The target is a phage integrase N-terminal SAM-like domain-containing protein from Moorellaceae, and the sequence used here may be a single domain of it. The site is a mostly helical surface that mixes nonpolar side chains with charged and polar ones.

Target sequence: MTGIERNLVIQFEKIAKHVRENSFQSRKRYRWIFIQFLKFVAITYRLQNIKNLAEKHVIAYVTKLIDENKAQSTILSHLSVIRFYFTKIGLPEIAPNQEIFTMSKTLTKK

Starting design, a 64-residue minibinder: SDEEMLRELEEALERAKADPSNAKPFFRLVAKFLPQTDDRETVRAMAELLMEGFGIQQAAKAAQ

Predicted starting complex, target first:
Amino acid sequence: MTGIERNLVIQFEKIAKHVRENSFQSRKRYRWIFIQFLKFVAITYRLQNIKNLAEKHVIAYVTKLIDENKAQSTILSHLSVIRFYFTKIGLPEIAPNQEIFTMSKTLTKK
Amino acid sequence: SDEEMLRELEEALERAKADPSNAKPFFRLVAKFLPQTDDRETVRAMAELLMEGFGIQQAAKAAQ
Repeated sequence: MTGIERNLVIQFEKIAKHVRENSFQSRKRYRWIFIQFLKFVAITYRLQNIKNLAEKHVIAYVTKLIDENKAQSTILSHLSVIRFYFTKIGLPEIAPNQEIFTMSKTLTKK
Repeated sequence: SDEEMLRELEEALERAKADPSNAKPFFRLVAKFLPQTDDRETVRAMAELLMEGFGIQQAAKAAQ
């Protein structure tokens, strides 16, 4: 793990250790997911302050997951976790929500 | 410019609509352009285009 990645993860963990919502197993999975997002942003954008996370970083991460052929349910789970922690960090709400993802069903037939 | 990037994305998306194998090039173009803008409306427009392309890819997978 690079120094930039470690710096963001440390910043997040200082905040996350005070988040007690959800079961222990859910919190462990949620933190793992958000750390994957942080590692991606650290490498791709060289972002050093967690407060500078923005919607563009989330969209870039979702694009990466799509390019990796992740299932829709996986992508939605990651997005839900990212929204949750954006709230806990005090970041602005991100624009893409589950309604945008469910639009894909209207693009199939009919 | 942001307008030119959106136009290129819309064209790439139309190619993906015509042939779902073009979805991957479209996704990579989104990844290329997204760092080049700080305008929130442009980012949101890119997100909407991305989700359209994702829907095309998912529909193609379901048809297989």

The binder meets the target with its second and third helices and the loop between them. They lie against a target helix carrying Glu55, Lys56, Ile59, Thr63, Ile66 and Asp67, and reach out to target Tyr45, Ile75, Ile100 and Phe101. Every structure here is a computational prediction, and every outcome is calculated from the modelled interface rather than measured. Each variant is made from, and compared with, the best design so far, called the baseline.

Binder Val43, in helix 3, rests against target Glu55 and Lys56. What follows from mutating valine 43 to arginine?

Prediction: The variant ranks far worse, and valine stays. No reliable binding pose emerges, so the new contacts are unknown. Arginine might have paired with Glu55, but it also brings a positive charge close to Lys56, a plausible source of trouble.

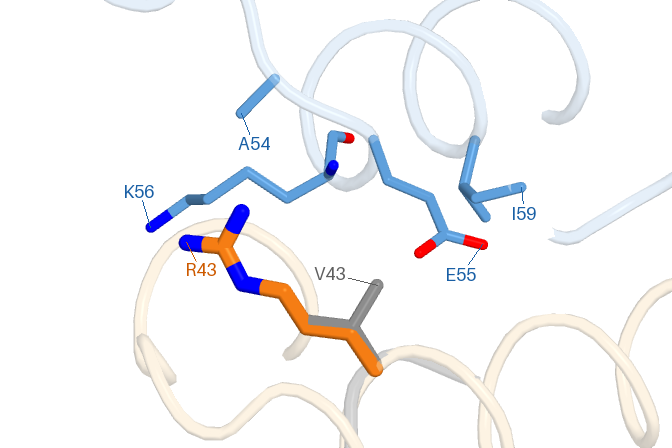
Valine 43 (gray) to arginine (orange), laid onto the baseline pose, with target Glu55, Lys56 and Ile59 in blue. In every panel, a dashed line is a polar contact in that particular model; the description keeps to bonds found in a majority of the models.

In the binder's loop, Asp38 forms a salt bridge with target Lys56. How does the design respond to changing aspartate 38 to threonine?

Prediction: Predicted affinity falls, so aspartate is retained. The binder cannot be placed with confidence. Threonine is uncharged, and losing the attraction to Lys56 is the likely cost.

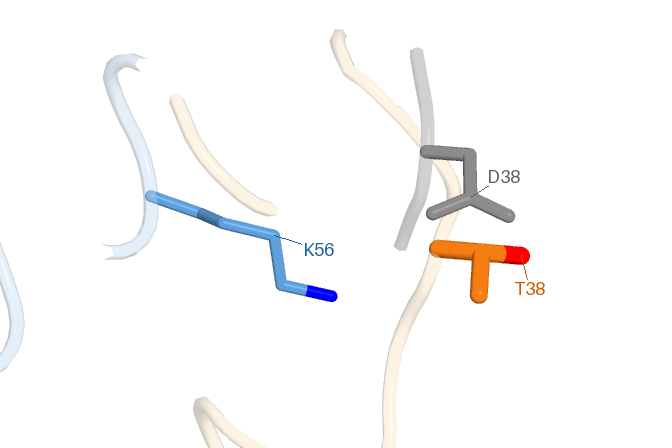
Aspartate 38 to threonine, beside target Lys56.

Leu50, in binder helix 3, lies against target Thr63 and Ile66. What is the effect of mutating leucine 50 to methionine?

Prediction: The modelled interface deteriorates sharply, and the mutation is dropped. There is no dependable pose to inspect. Both residues are nonpolar, which suggests that leucine's branched shape fits here in a way the longer, more flexible methionine cannot.

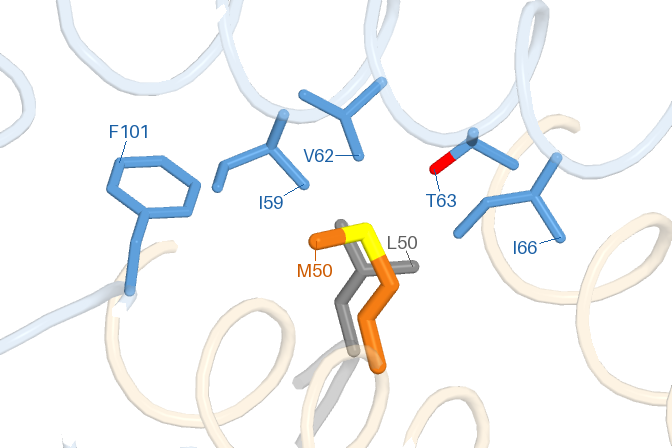
Leucine 50 to methionine, among target Ile59, Val62, Thr63, Ile66 and Phe101.

One turn along, binder Phe54 touches target Ile66, Gln72 and Ile75. What comes of changing phenylalanine 54 to tyrosine?

Prediction: Predicted affinity rises greatly, and this variant becomes the baseline. Tyrosine stays against Ile66 and Ile75 and, in this model, touches target Leu107 instead of Gln72. It preserves the aromatic ring while adding a hydroxyl that may suit a partly exposed edge of the nonpolar patch. No new hydrogen bond appears, however, and the contacts do not explain so large a gain.

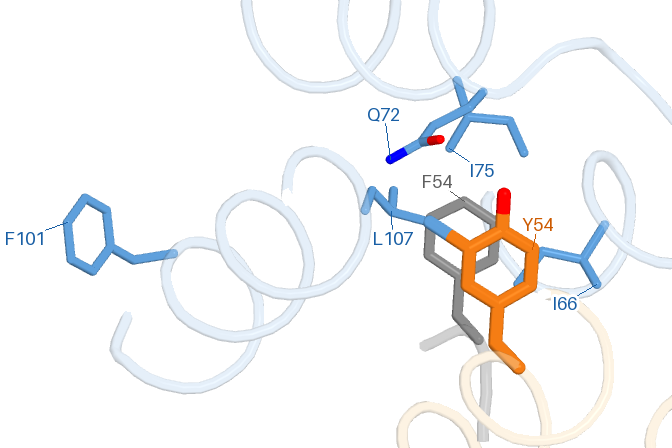
Phenylalanine 54 to tyrosine, with target Ile66, Gln72, Ile75 and Leu107.

Binder Glu48, in helix 3, sits near another negative charge, target Glu99. What does mutating glutamate 48 to glutamine do?

Prediction: The ranking hardly moves, and the baseline stands. Glutamine only grazes Glu99. Elsewhere, binder Met51 gains contact with target Phe101, while binder Val43 loses contact with target Glu55. The repulsion was perhaps already softened by water, leaving little to gain by removing it.

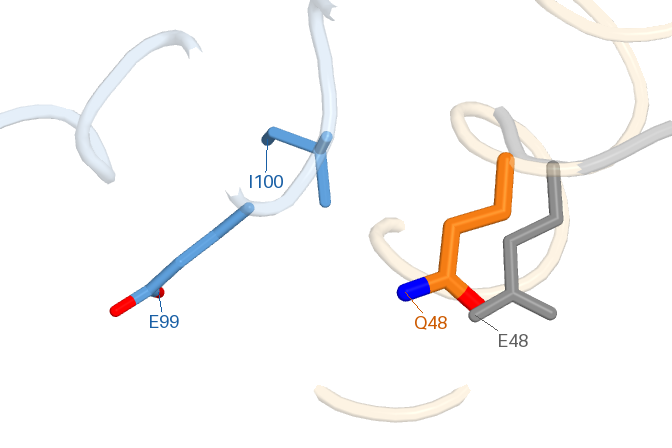
Glutamate 48 to glutamine, near target Glu99 and Ile100.

Ala59, late in binder helix 3, has no lasting contact with the target. How does changing alanine 59 to glutamate turn out?

Prediction: Predicted affinity is about the same, so alanine remains. Glutamate finds no steady partner either, and its charge probably just faces water.

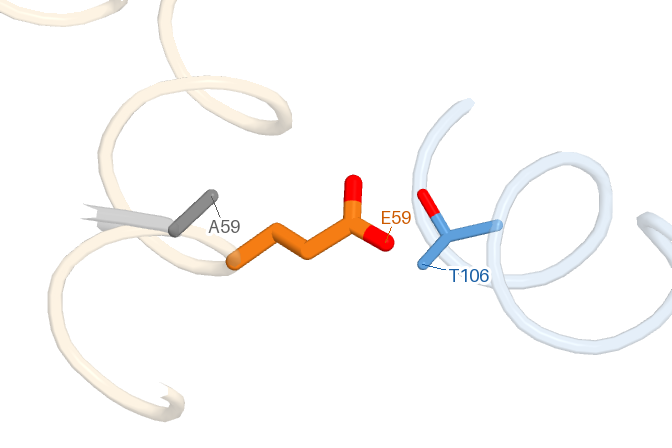
Alanine 59 to glutamate, with target Thr106.

Glu11 belongs to binder helix 1 and makes no consistent target contact. Where does mutating glutamate 11 to alanine leave the design?

Prediction: It comes out roughly level and is not adopted. Alanine also stays clear of the target, although binder Met51 picks up contact with target Phe101. The position seems too remote to matter much to the interface.

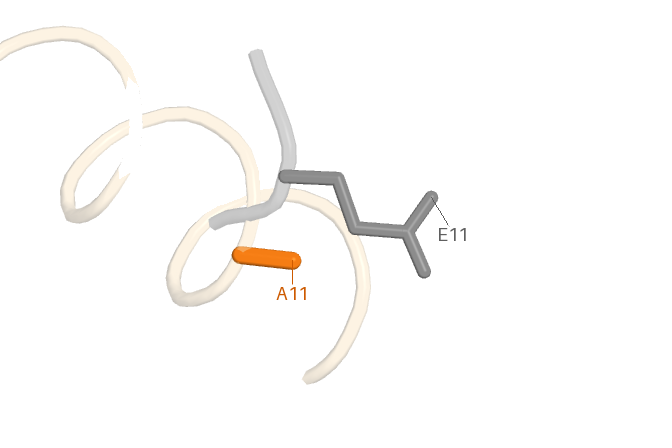
Glutamate 11 to alanine, with no target residue near enough to show.

Binder Pro35, at the end of helix 2, leans on target Tyr45. What happens on changing proline 35 to lysine?

Prediction: The modelled interface improves, and Lys35 joins Tyr54 in the baseline. Lysine keeps the contact with Tyr45 and extends to target Thr44. No salt bridge appears, so the benefit may come from its long hydrocarbon stem covering more surface, or from relaxing proline's constraint on the backbone.

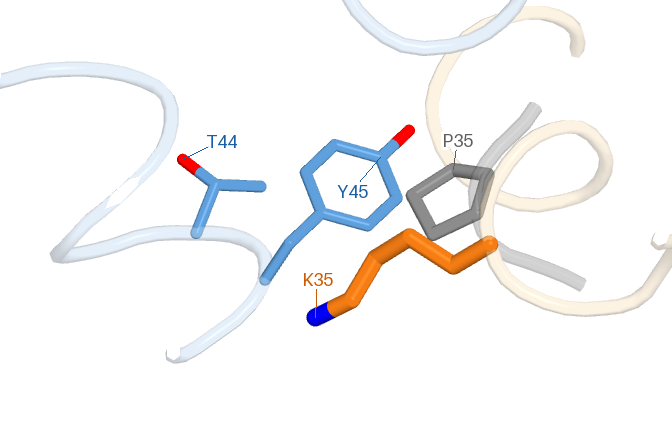
Proline 35 to lysine, beside target Thr44 and Tyr45.

The ring of Phe27, in binder helix 2, covers target Ile66. What results from mutating phenylalanine 27 to lysine?

Prediction: This variant comes out far behind in the prediction and is discarded. Its position on the target is uncertain. A flexible, charged side chain is probably a poor substitute for a broad ring against nonpolar isoleucine.

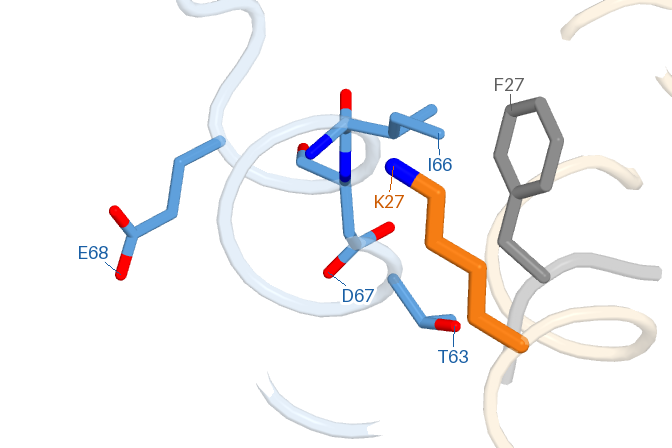
Phenylalanine 27 to lysine, laid onto the baseline pose, with target Thr63, Ile66 and Asp67.

Binder Leu50 presses its nonpolar tip against target Thr63 and Ile66. How does the design fare on changing leucine 50 to glutamine?

Prediction: Predicted affinity is much lower, and leucine is kept. Glutamine hydrogen bonds to target Thr63 and the backbone of Ile59, and touches Val62 and Ile66. Meanwhile, binder Lys24 and Arg28 lose their packing against target Asp67, as does binder Val30 against Thr63. The new bonds apparently cannot repay the cost of taking an amide out of water and loosening helix 2. Together with the methionine result, this suggests that both shape and nonpolar character count.

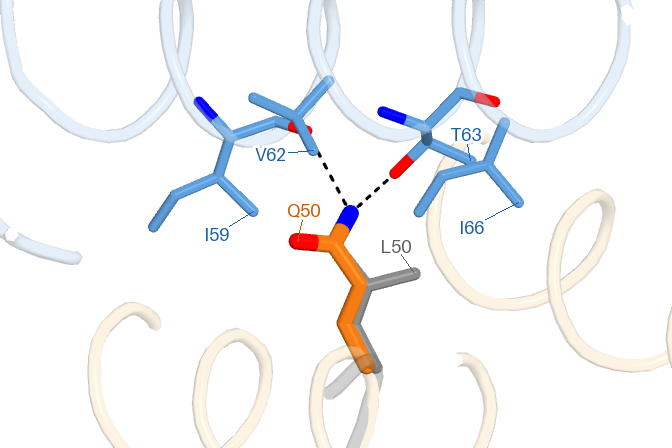
Leucine 50 to glutamine, among target Ile59, Val62, Thr63 and Ile66.

Val30, in binder helix 2, sits against target Thr63. What does mutating valine 30 to asparagine bring?

Prediction: The design ranks far worse, leaving the baseline as it is. Asparagine scarcely reaches Thr63. Threonine has a methyl group as well as a hydroxyl, and valine probably supplies a close nonpolar fit that the amide lacks.

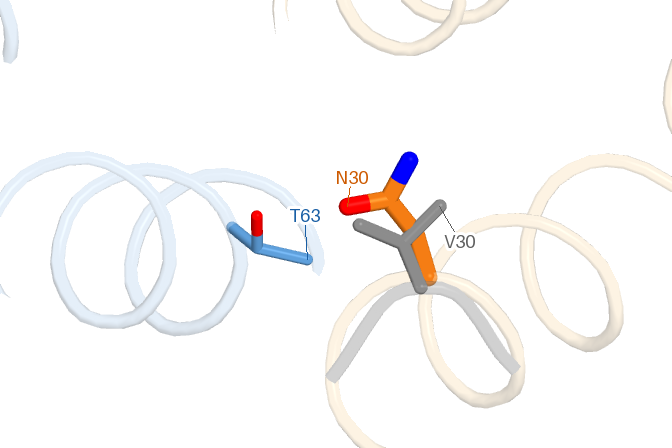
Valine 30 to asparagine, facing target Thr63.

At that same contact with target Thr63, what about changing binder valine 30 to aspartate?

Prediction: Predicted affinity falls steeply, and valine again stays. No trustworthy pose is found. Burying a charge without a partner is generally costly, and both substitutions point to a preference for a nonpolar residue here.

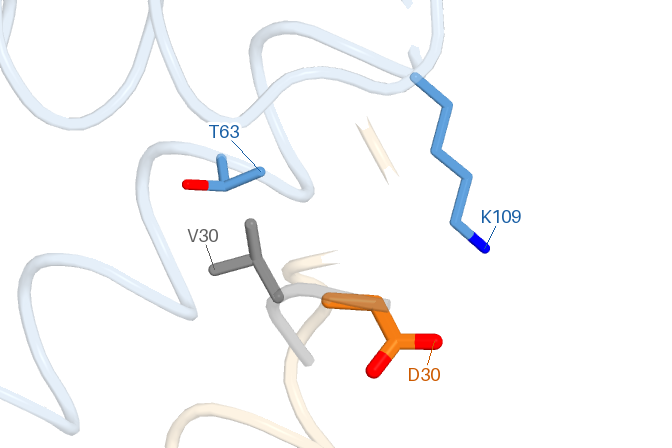
Valine 30 to aspartate, with target Thr63 and Lys109.

Leu34, in binder helix 2, touches target Ile59 and Ala60, and its backbone hydrogen bonds to target Lys56. What is the outcome of mutating leucine 34 to methionine?

Prediction: The modelled interface holds about steady, and the mutation is not carried forward. Methionine keeps the backbone bond and the Ile59 contact, while packing against Lys56 in place of Ala60. This looks like an even trade, unlike the same substitution at position 50.

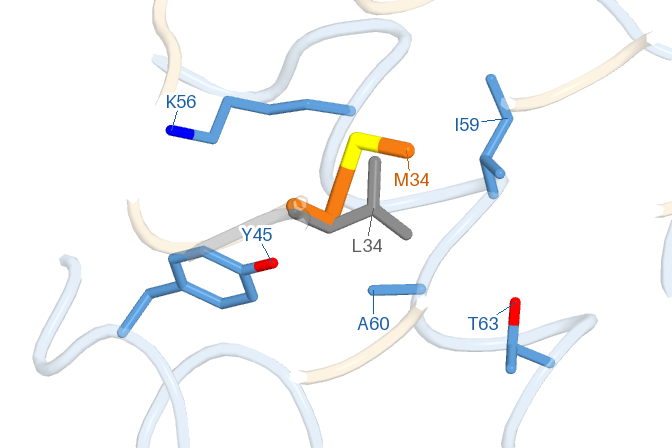
Leucine 34 to methionine, near target Lys56, Ile59 and Ala60.

Met51, in binder helix 3, meets target Ile100, Phe101 and Met103. How does changing methionine 51 to lysine compare?

Prediction: There is little change in predicted affinity, so methionine remains. Lysine still touches Ile100 and Met103 but loses Phe101. Its stem can presumably stand in for methionine while its charged tip stays in water.

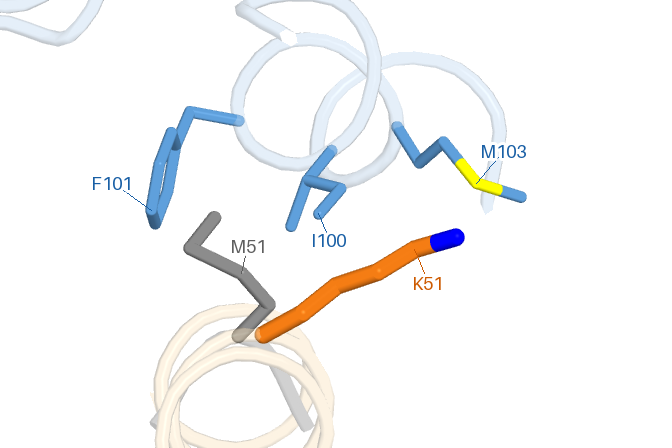
Methionine 51 to lysine, against target Ile100, Phe101 and Met103.

Given that binder Phe27 rests on target Ile66, what should be expected from mutating phenylalanine 27 to tyrosine?

Prediction: The two designs rank about equally, and the baseline keeps phenylalanine. Tyrosine maintains the Ile66 contact, though binder Lys24 loses its hydrogen bond to target Asn69. The shared ring seems to do the work, with no net benefit from a hydroxyl at this position.

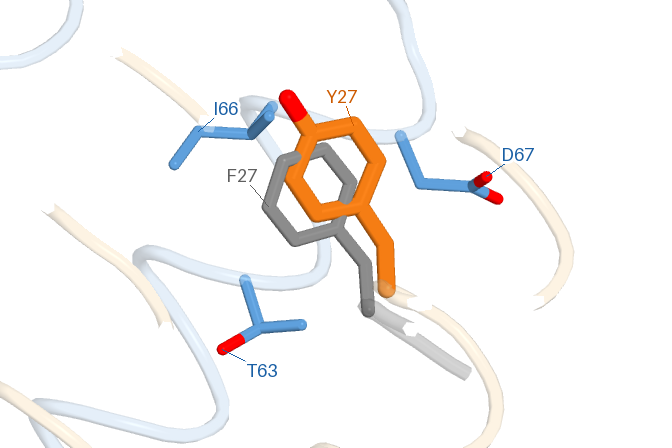
Phenylalanine 27 to tyrosine, beside target Thr63, Ile66 and Asp67.

Binder Val43 offers a small side chain to target Glu55 and Lys56. What follows from changing valine 43 to tyrosine?

Prediction: The result is close to a tie, and valine is retained. Tyrosine keeps both contacts and adds target Ile59. Since a large ring fits, arginine's poor showing more likely reflects charge than size alone.

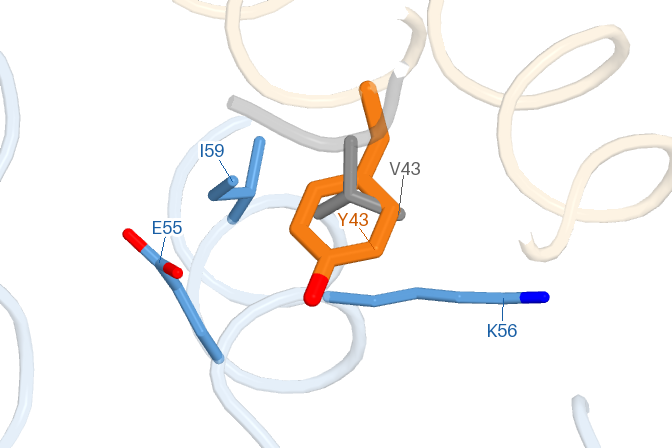
Valine 43 to tyrosine, with target Glu55, Lys56 and Ile59.

Binder Phe27 provides an aromatic contact with target Ile66. What is the effect of mutating phenylalanine 27 to methionine?

Prediction: The variant comes out behind in the prediction and is set aside. Methionine touches target Thr63 as well as Ile66, and other contacts shift. Binder Arg28 loses its packing and salt bridge with target Asp67, while binder Lys24 gains a salt bridge there and gives up its bond to target Asn69. Binder Leu34 adds packing against target Lys56, and binder Tyr54 hydrogen bonds to the backbone of target Gln72. Across the substitutions at position 27, a ring appears to serve best, a flexible nonpolar chain less well and a charged one worst.

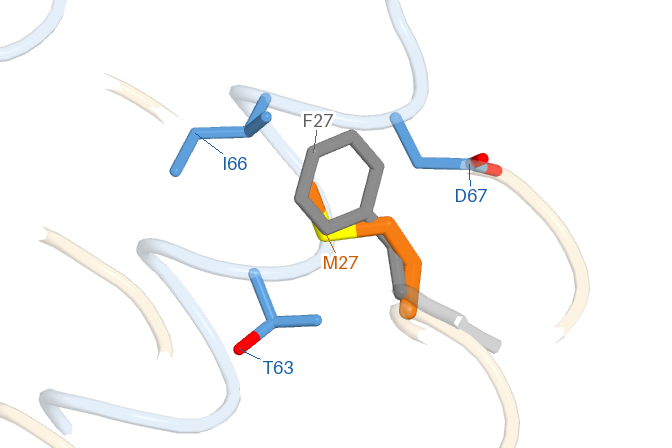
Phenylalanine 27 to methionine, near target Thr63, Ile66 and Asp67.

The best design overall carries two mutations, phenylalanine 54 to tyrosine and proline 35 to lysine. It ranks far better than the starting design, and its interface is predicted with confidence.

Final sequence: SDEEMLRELEEALERAKADPSNAKPFFRLVAKFLKQTDDRETVRAMAELLMEGYGIQQAAKAAQ

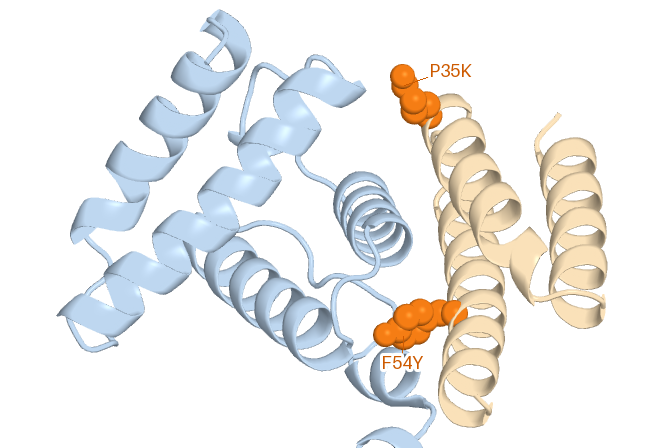
The whole final complex, with the target in pale blue, the binder in pale orange and the side chains of binder Lys35 and Tyr54 as orange spheres.

The predictions favor a binder that covers target Thr63 and Ile66 with well-fitted nonpolar side chains: an aromatic ring at binder position 27, valine at 30 and leucine at 50. Beside these they prefer tyrosine to phenylalanine at 54, where in the final model it touches target Ile66, Gln72, Ile75 and Met103. Binder positions 34, 43 and 51 extend the packing and are more forgiving, accepting methionine, tyrosine and lysine respectively.

Around this core, the predictions favor lysine over proline at binder position 35, against target Thr44 and Tyr45, and aspartate at 38, opposite target Lys56. The final model also pairs binder Arg28 with target Asp67 and binder Arg44 with target Glu55, though neither arginine is tested by mutation. The choices they disfavor in the binder are polar or charged residues at 30, glutamine or even methionine at 50, loss of the ring at 27, loss of the negative charge at 38, and arginine at 43.